Student: The target is an archaeal CRM domain-containing protein, or possibly one domain of it: MAKDRFTPITVRIGKDGITDSVVSELSDQLSKRGLVKAKANRGMLNGSSERTDAFEGLADATGSLLVHSRGNIAVFWSGRS

The starting antibody Fv, with heavy (HC) and light (LC) chains each numbered sequentially, is: VH: QVQLVQSGAEVKKPGSSVKVSCKASGGTSRIRRISWVRQAPGQGLEWMGWIRLSSGTPNYAQKFQGRVIITADESSNTAYMELNSLKSEDTAVYYCAKTTFTPGSSEGGFGFWTITIWGQGTMVTVSS VL: DIVLTQTPLSLPVSLGDQASISCRSSQSFVDSSGDSFFHWYLQKPGQSPKLLIYKTSERYSGVPDRFSGSGSGTDFTLKISRVEAEDLGVYFCSQVYYSNTYTFGAGTKLELK

Tutor: All structures and binding effects here are computed, not measured, and may be mistaken.

Student: Trial 1 puts tryptophan in place of HC Arg52 and glutamate in place of HC Trp113. The arginine forms salt bridges with target Asp53 and Glu56, while Trp113 rests against target Glu56, Gly57 and Asp60. What is the net effect on binding?

Tutor: A large predicted loss, with no reliable placement on the target. Removing a positive charge and adding a negative one probably suits this acidic helix poorly, though the edits' shares are unknown.

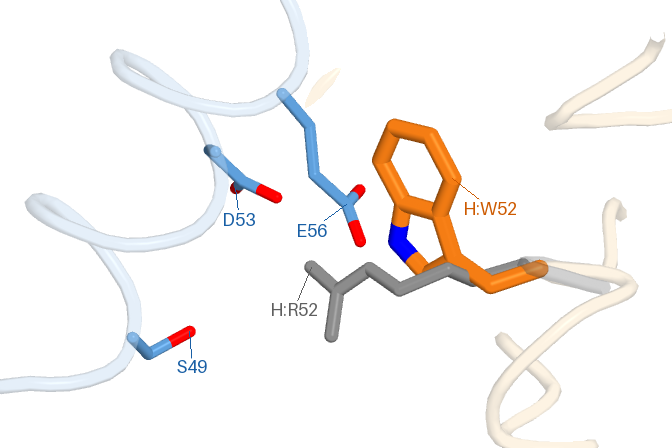
Tryptophan in place of HC Arg52, overlaid on the earlier pose near target Asp53 and Glu56, with the old side chain gray, the new orange and the target blue. Throughout, dashed lines are the polar contacts of just the one model drawn; the text goes by what most predictions agree on, which may be fewer bonds.

Student: Trial 2 puts leucine in place of HC Phe110, which touches target Leu45 from the CDR-H3 loop. Is it worth synthesizing for tighter binding?

Tutor: Likely yes: predicted binding improves, making this the running best. Leucine contacts target Ile18 and Glu50 as well as Leu45, so its branched shape may fit this largely nonpolar patch better than a flat ring.

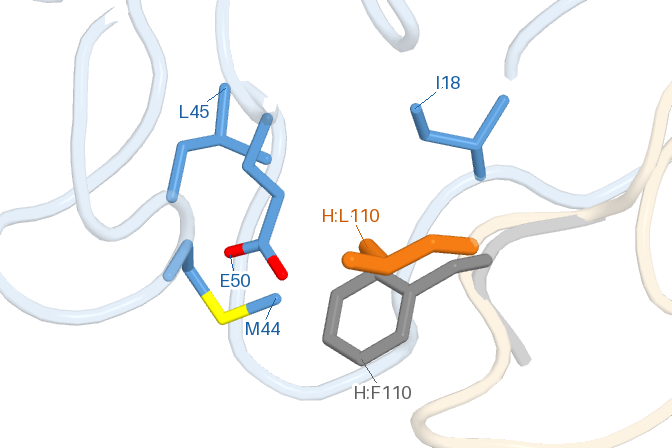
Leucine in place of HC Phe110, near target Ile18, Leu45 and Glu50.

Student: Trial 3 puts glutamine in place of that HC Leu110. Tell me whether it gains or loses affinity.

Tutor: It loses predicted affinity, so leucine stays. Glutamine only grazes target Asp16, Ile18 and Glu50; a polar amide is probably a poor substitute for leucine's hydrophobic packing.

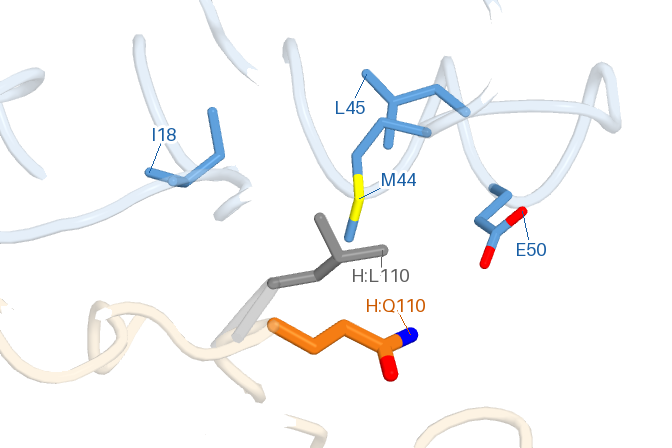
Glutamine in place of HC Leu110, near target Ile18, Leu45 and Glu50.

Student: Trial 4 puts glycine in place of HC Glu107, which lies against target Asp16. Claim: this variant and the running best bind about equally. True or false?

Tutor: False; it is predicted to bind better and becomes the running best. Glycine makes a backbone hydrogen bond with target Asp16, and removing the repulsion between like charges probably helps.

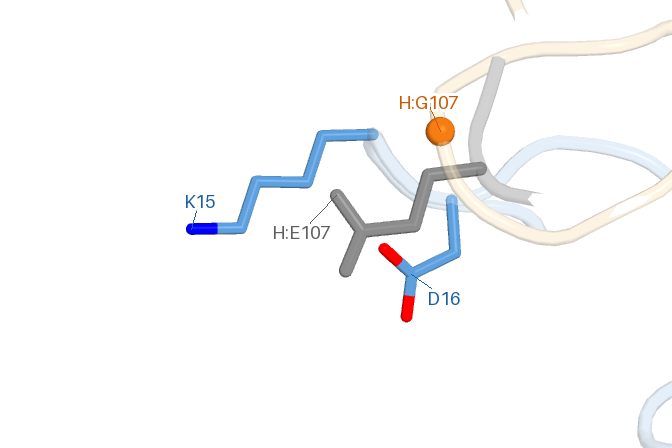
Glycine in place of HC Glu107, beside target Lys15 and Asp16.

Student: Trial 5 puts threonine in place of HC Phe101 and tyrosine in place of HC Gly108. Phe101 contacts target Ile18, Gly57 and Asp60, while Gly108 hydrogen-bonds backbone to backbone with target Lys15 and Asp16. Does stronger binding result?

Tutor: No, predicted binding weakens greatly, and no dependable pose emerges. Losing the ring's packing or stiffening the loop could be responsible. Both edits are dropped.

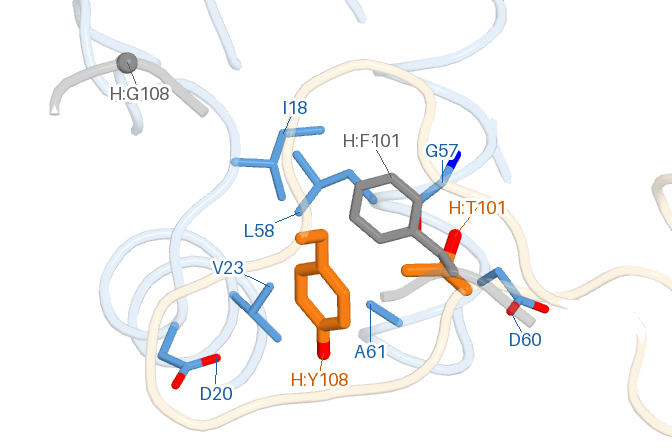
Threonine in place of HC Phe101 and tyrosine in place of HC Gly108, with target Ile18, Gly57 and Asp60.

Student: Trial 6 puts tyrosine in place of HC Arg32 and glycine in place of HC Ser106. Arg32, in CDR-H1, touches target Ala59, pairs with Asp60 and hydrogen-bonds to Ser64's backbone. Ser106 brushes target Asp16 and Thr19. What is the net effect?

Tutor: A predicted gain, and both edits carry forward. Tyrosine gives up the salt bridge but adds packing with target Glu56 and a hydrogen bond to Leu66's backbone, while HC Lys98 now pairs with target Asp60. Gly106 remains peripheral, and HC Gly107 loses its hydrogen bond. Tyrosine's broader contact may help, but neither edit is isolated.

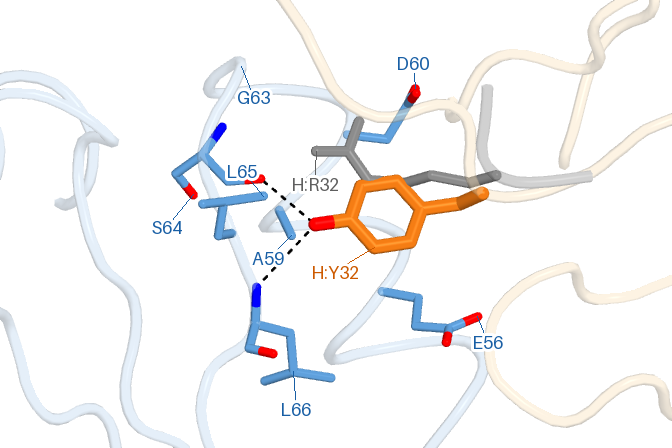
Tyrosine in place of HC Arg32, near target Glu56, Asp60, Ser64 and Leu66.

Student: Trial 7 puts histidine in place of that HC Tyr32 and valine in place of HC Trp113, which still covers target Glu56, Gly57 and Asp60. Is it worth making?

Tutor: No, it is expected to bind worse. Histidine misses target Glu56 and Leu66, and valine makes no lasting contact. The smaller side chains probably leave the helix less well covered.

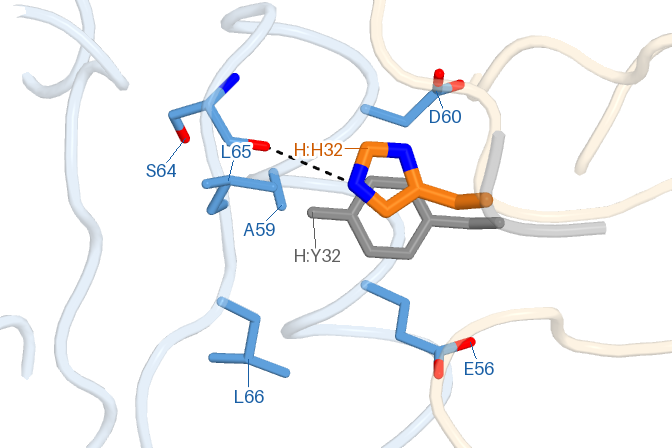
Histidine in place of HC Tyr32, near target Ala59, Asp60 and Ser64.

Student: Trial 8 puts isoleucine in place of HC Arg30, which leans on target Leu65. Does it gain or lose affinity?

Tutor: Neither; predicted affinity is about unchanged, and arginine stays. Isoleucine touches target Leu65 and Ser64, suggesting that this position needs no charge.

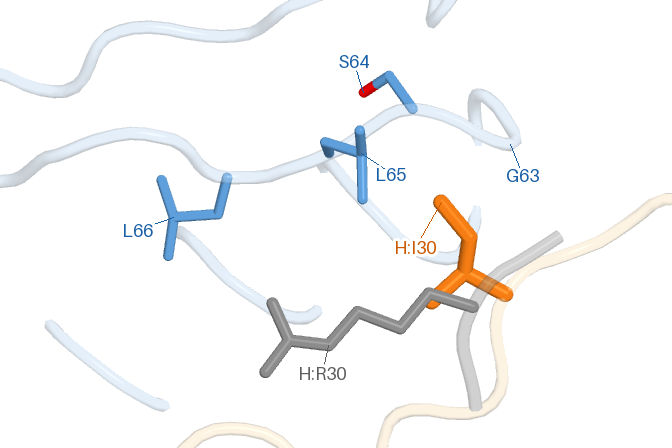
Isoleucine in place of HC Arg30, near target Ser64 and Leu65.

Student: Trial 9 puts lysine in place of HC Arg33, the salt-bridge partner of target Asp53. Claim: it binds about as well as the running best. True or false?

Tutor: True, as modelled, so arginine stays. Lysine keeps the salt bridge, and either positive side chain seems to serve.

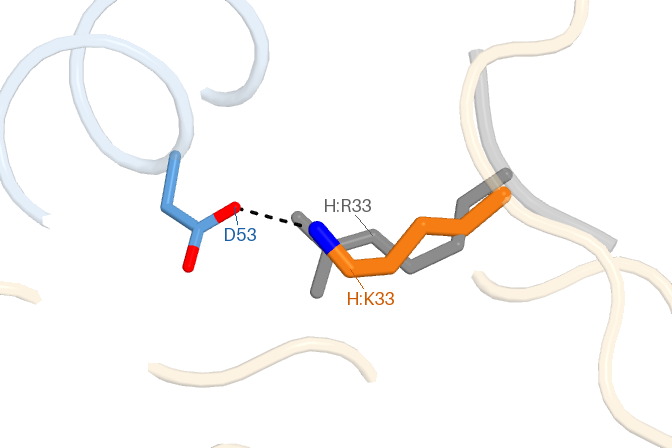
Lysine in place of HC Arg33, beside target Asp53.

Student: Trial 10 puts arginine in place of HC Gly106, which skims target Asp16 and Thr19, and methionine in place of HC Gly108, bonded to the target's Lys15 and Asp16 backbone. Does binding strengthen?

Tutor: No, it is predicted to weaken sharply. Arginine hardly reaches target Thr19, and methionine trades the hydrogen bonds for packing on Lys15. HC Gly104 and Gly109 also lose their backbone bonds to target Ile18, so the loop probably cannot keep its shape.

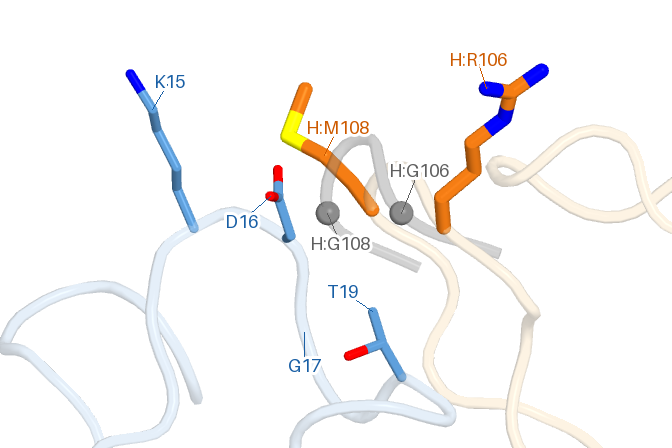
Methionine in place of HC Gly108 and arginine in place of HC Gly106, near target Lys15, Asp16 and Thr19.

Student: Trial 11 puts lysine in place of both HC Arg30 and HC Arg52, glutamate in place of HC Lys98, and alanine in place of HC Ser105. On the target, Arg30 touches Leu65; Arg52 engages Ser49, Thr52 and Asp53; Lys98 pairs with Asp60; and Ser105 grazes Thr19. What is the net effect?

Tutor: A predicted loss. Lys30 and Ala105 keep the old contacts, but Lys52 retains only its salt bridge, and Glu98 puts a negative charge beside target Asp60. That repulsion is a plausible cause, though not separable from the rest.

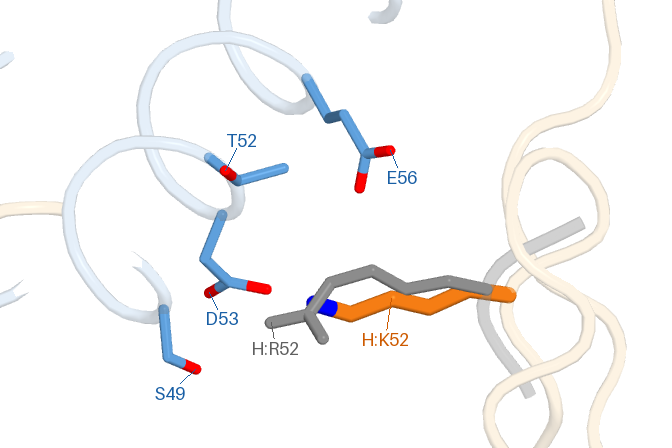
Lysine in place of HC Arg52, near target Ser49, Thr52 and Asp53.

Student: Trial 12 puts tyrosine alone in place of HC Gly108, the backbone partner of target Lys15 and Asp16. Is it worth synthesizing?

Tutor: No, it is predicted to bind far worse. Tyrosine reaches target Met44, but those backbone bonds vanish and HC Leu110 leaves target Ile18. Glycine probably permits a close approach that bulky residues prevent. This edit could by itself account for the loss in trial 5.

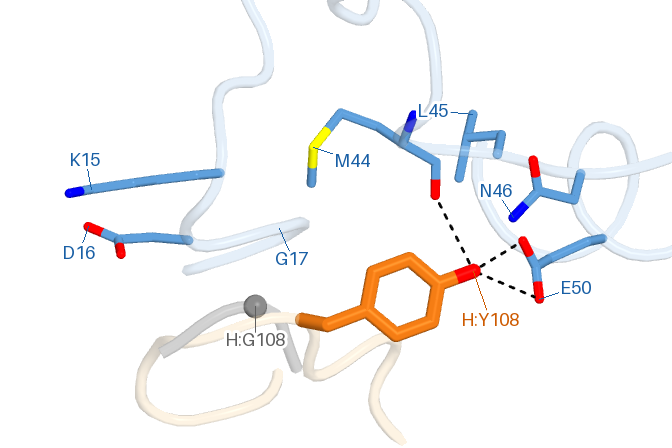
Tyrosine in place of HC Gly108, near target Lys15, Asp16 and Met44.

Student: Trial 13 puts alanine in place of HC Thr100, which brushes target Asp60, and serine in place of HC Leu110, nestled against target Ile18, Leu45 and Glu50. Does it gain or lose affinity?

Tutor: It loses a great deal of predicted affinity. Alanine still brushes target Asp60, but serine only grazes Ile18. Lost hydrophobic packing is the likelier cause, as with glutamine.

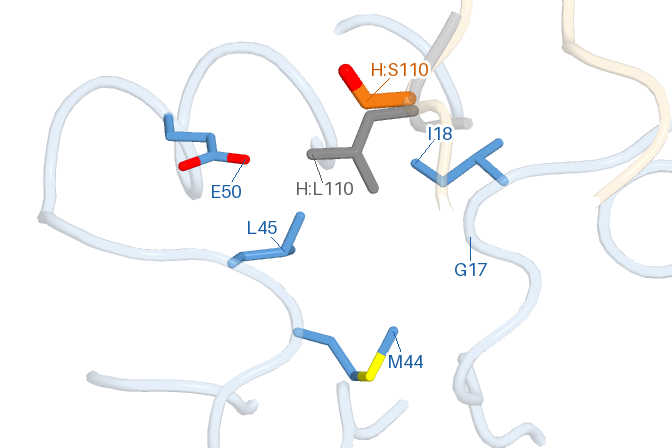
Serine in place of HC Leu110, near target Ile18, Leu45 and Glu50.

Student: Trial 14 puts aspartate in place of HC Ser55, a CDR-H2 residue with no stable target contact. Claim: binding stays about equal. True or false?

Tutor: True in the prediction, and serine stays. Aspartate makes no lasting contact either, which probably explains why its charge is tolerated.

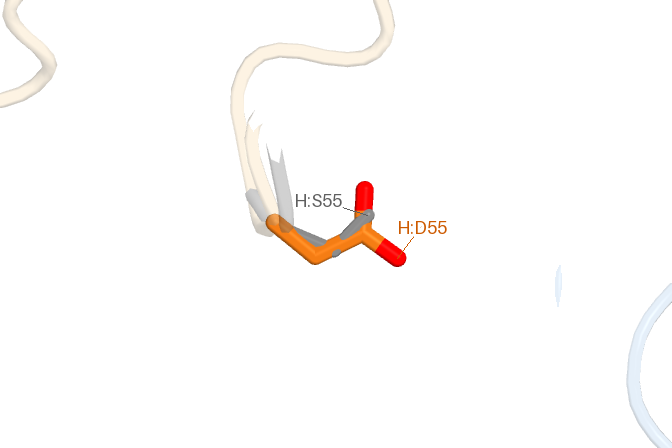
Aspartate in place of HC Ser55, with no target residue close enough to show.

Student: Trial 15 puts glutamate in place of HC Phe101, which lies against target Ile18, Gly57 and Asp60, and glycine in place of HC Ser105, which skims target Thr19. Does stronger binding result?

Tutor: No, predicted binding falls steeply, leaving no trustworthy pose. Exchanging a nonpolar ring for an acid near target Asp60 seems the likelier cause, though glycine may contribute.

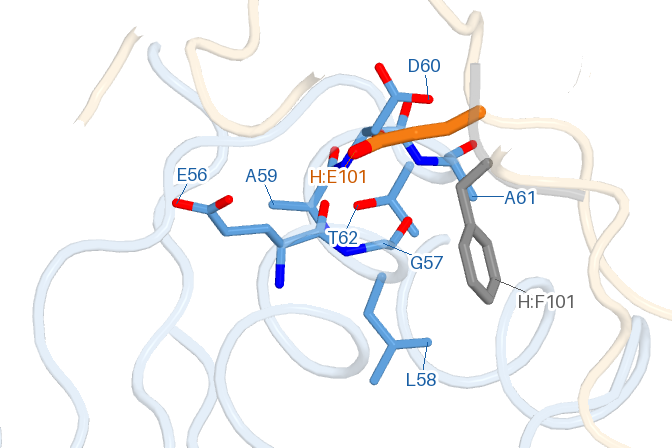
Glutamate in place of HC Phe101, overlaid on the earlier pose near target Gly57 and Asp60.

Student: Trial 16 puts arginine in place of HC Tyr32, serine in place of both HC Thr100 and HC Thr116, and glutamate in place of LC Tyr98. Tyr32 spans target Glu56, Ala59, Asp60, Ser64 and Leu66; Thr100 grazes target Asp60; the others make no stable contact. What is the net effect?

Tutor: Essentially none is predicted, so the running best stands. Arginine loses target Glu56 and Leu66 but regains the Asp60 salt bridge, while the other positions' contacts are unchanged. That trade may be even, which cautions against crediting tyrosine alone for trial 6.

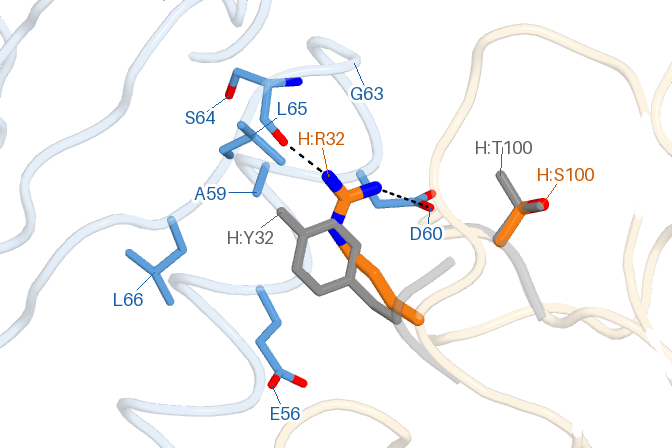
Arginine in place of HC Tyr32 and serine in place of HC Thr100, near target Asp60 and Ser64.

Student: Trial 17 puts threonine in place of HC Ser29, serine in place of HC Thr100, lysine in place of HC Phe112, and asparagine in place of LC Glu58. Ser29 grazes target Gly63 and Thr100 grazes target Asp60; the others have no lasting contact. Is it worth making?

Tutor: Likely yes: predicted binding improves, and all four edits are kept. They add no contacts, and HC Arg52 even loses its bonds to target Ser49 and Asp53, so contacts don't explain the gain. A more positive overall charge might suit this acidic surface.

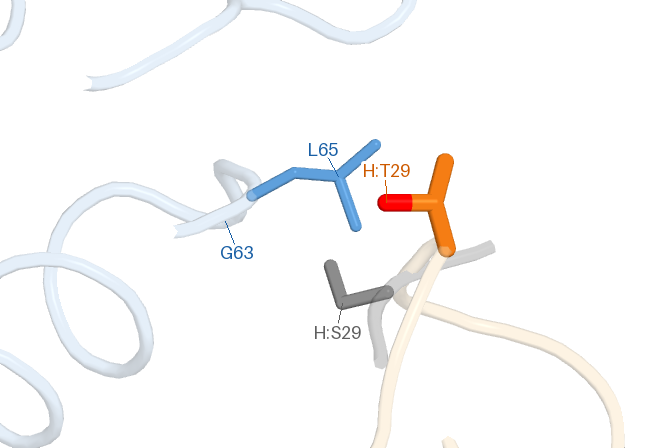
Threonine in place of HC Ser29, near target Gly63 and Leu65.

Student: Which design is best overall, and what does this target want?

Tutor: The trial 17 design, predicted to bind far better than the start: VH: QVQLVQSGAEVKKPGSSVKVSCKASGGTTRIYRISWVRQAPGQGLEWMGWIRLSSGTPNYAQKFQGRVIITADESSNTAYMELNSLKSEDTAVYYCAKTSFTPGSGGGGLGKWTITIWGQGTMVTVSS VL: DIVLTQTPLSLPVSLGDQASISCRSSQSFVDSSGDSFFHWYLQKPGQSPKLLIYKTSNRYSGVPDRFSGSGSGTDFTLKISRVEAEDLGVYFCSQVYYSNTYTFGAGTKLELK

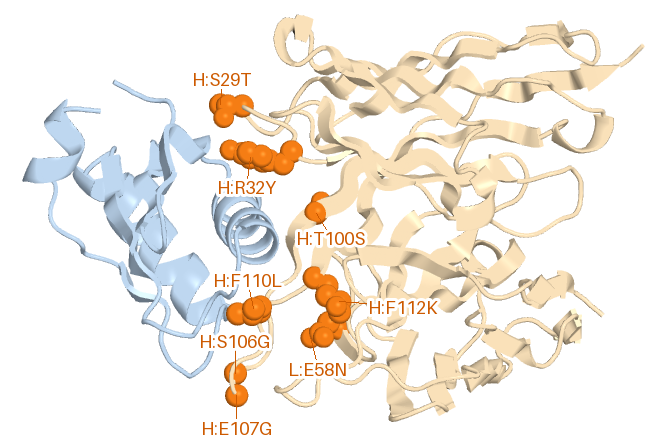
The final complex, with the target pale blue, the binder pale orange and side chains that differ from the start as orange spheres.

Tutor: The predictions favor an interface carried by the heavy chain. The target's acidic helix suits positive side chains: HC Arg33 or lysine at Asp53, HC Arg52 at Glu56, and HC Lys98 at Asp60. Aromatic HC Phe101 and Trp113 cover that helix, though neither was edited alone. HC Tyr32 reaches from it to the backbone of target Ser64 and Leu66, where arginine may serve comparably.

They also favor leucine at HC 110 against target Ile18 and Leu45, and glycine at HC 107 and 108, in a loop whose backbone bonds to target Lys15, Asp16 and Ile18. They disfavor bulk at HC 108, polar side chains at HC 110, and acids facing target Asp16 or, less certainly, Asp60.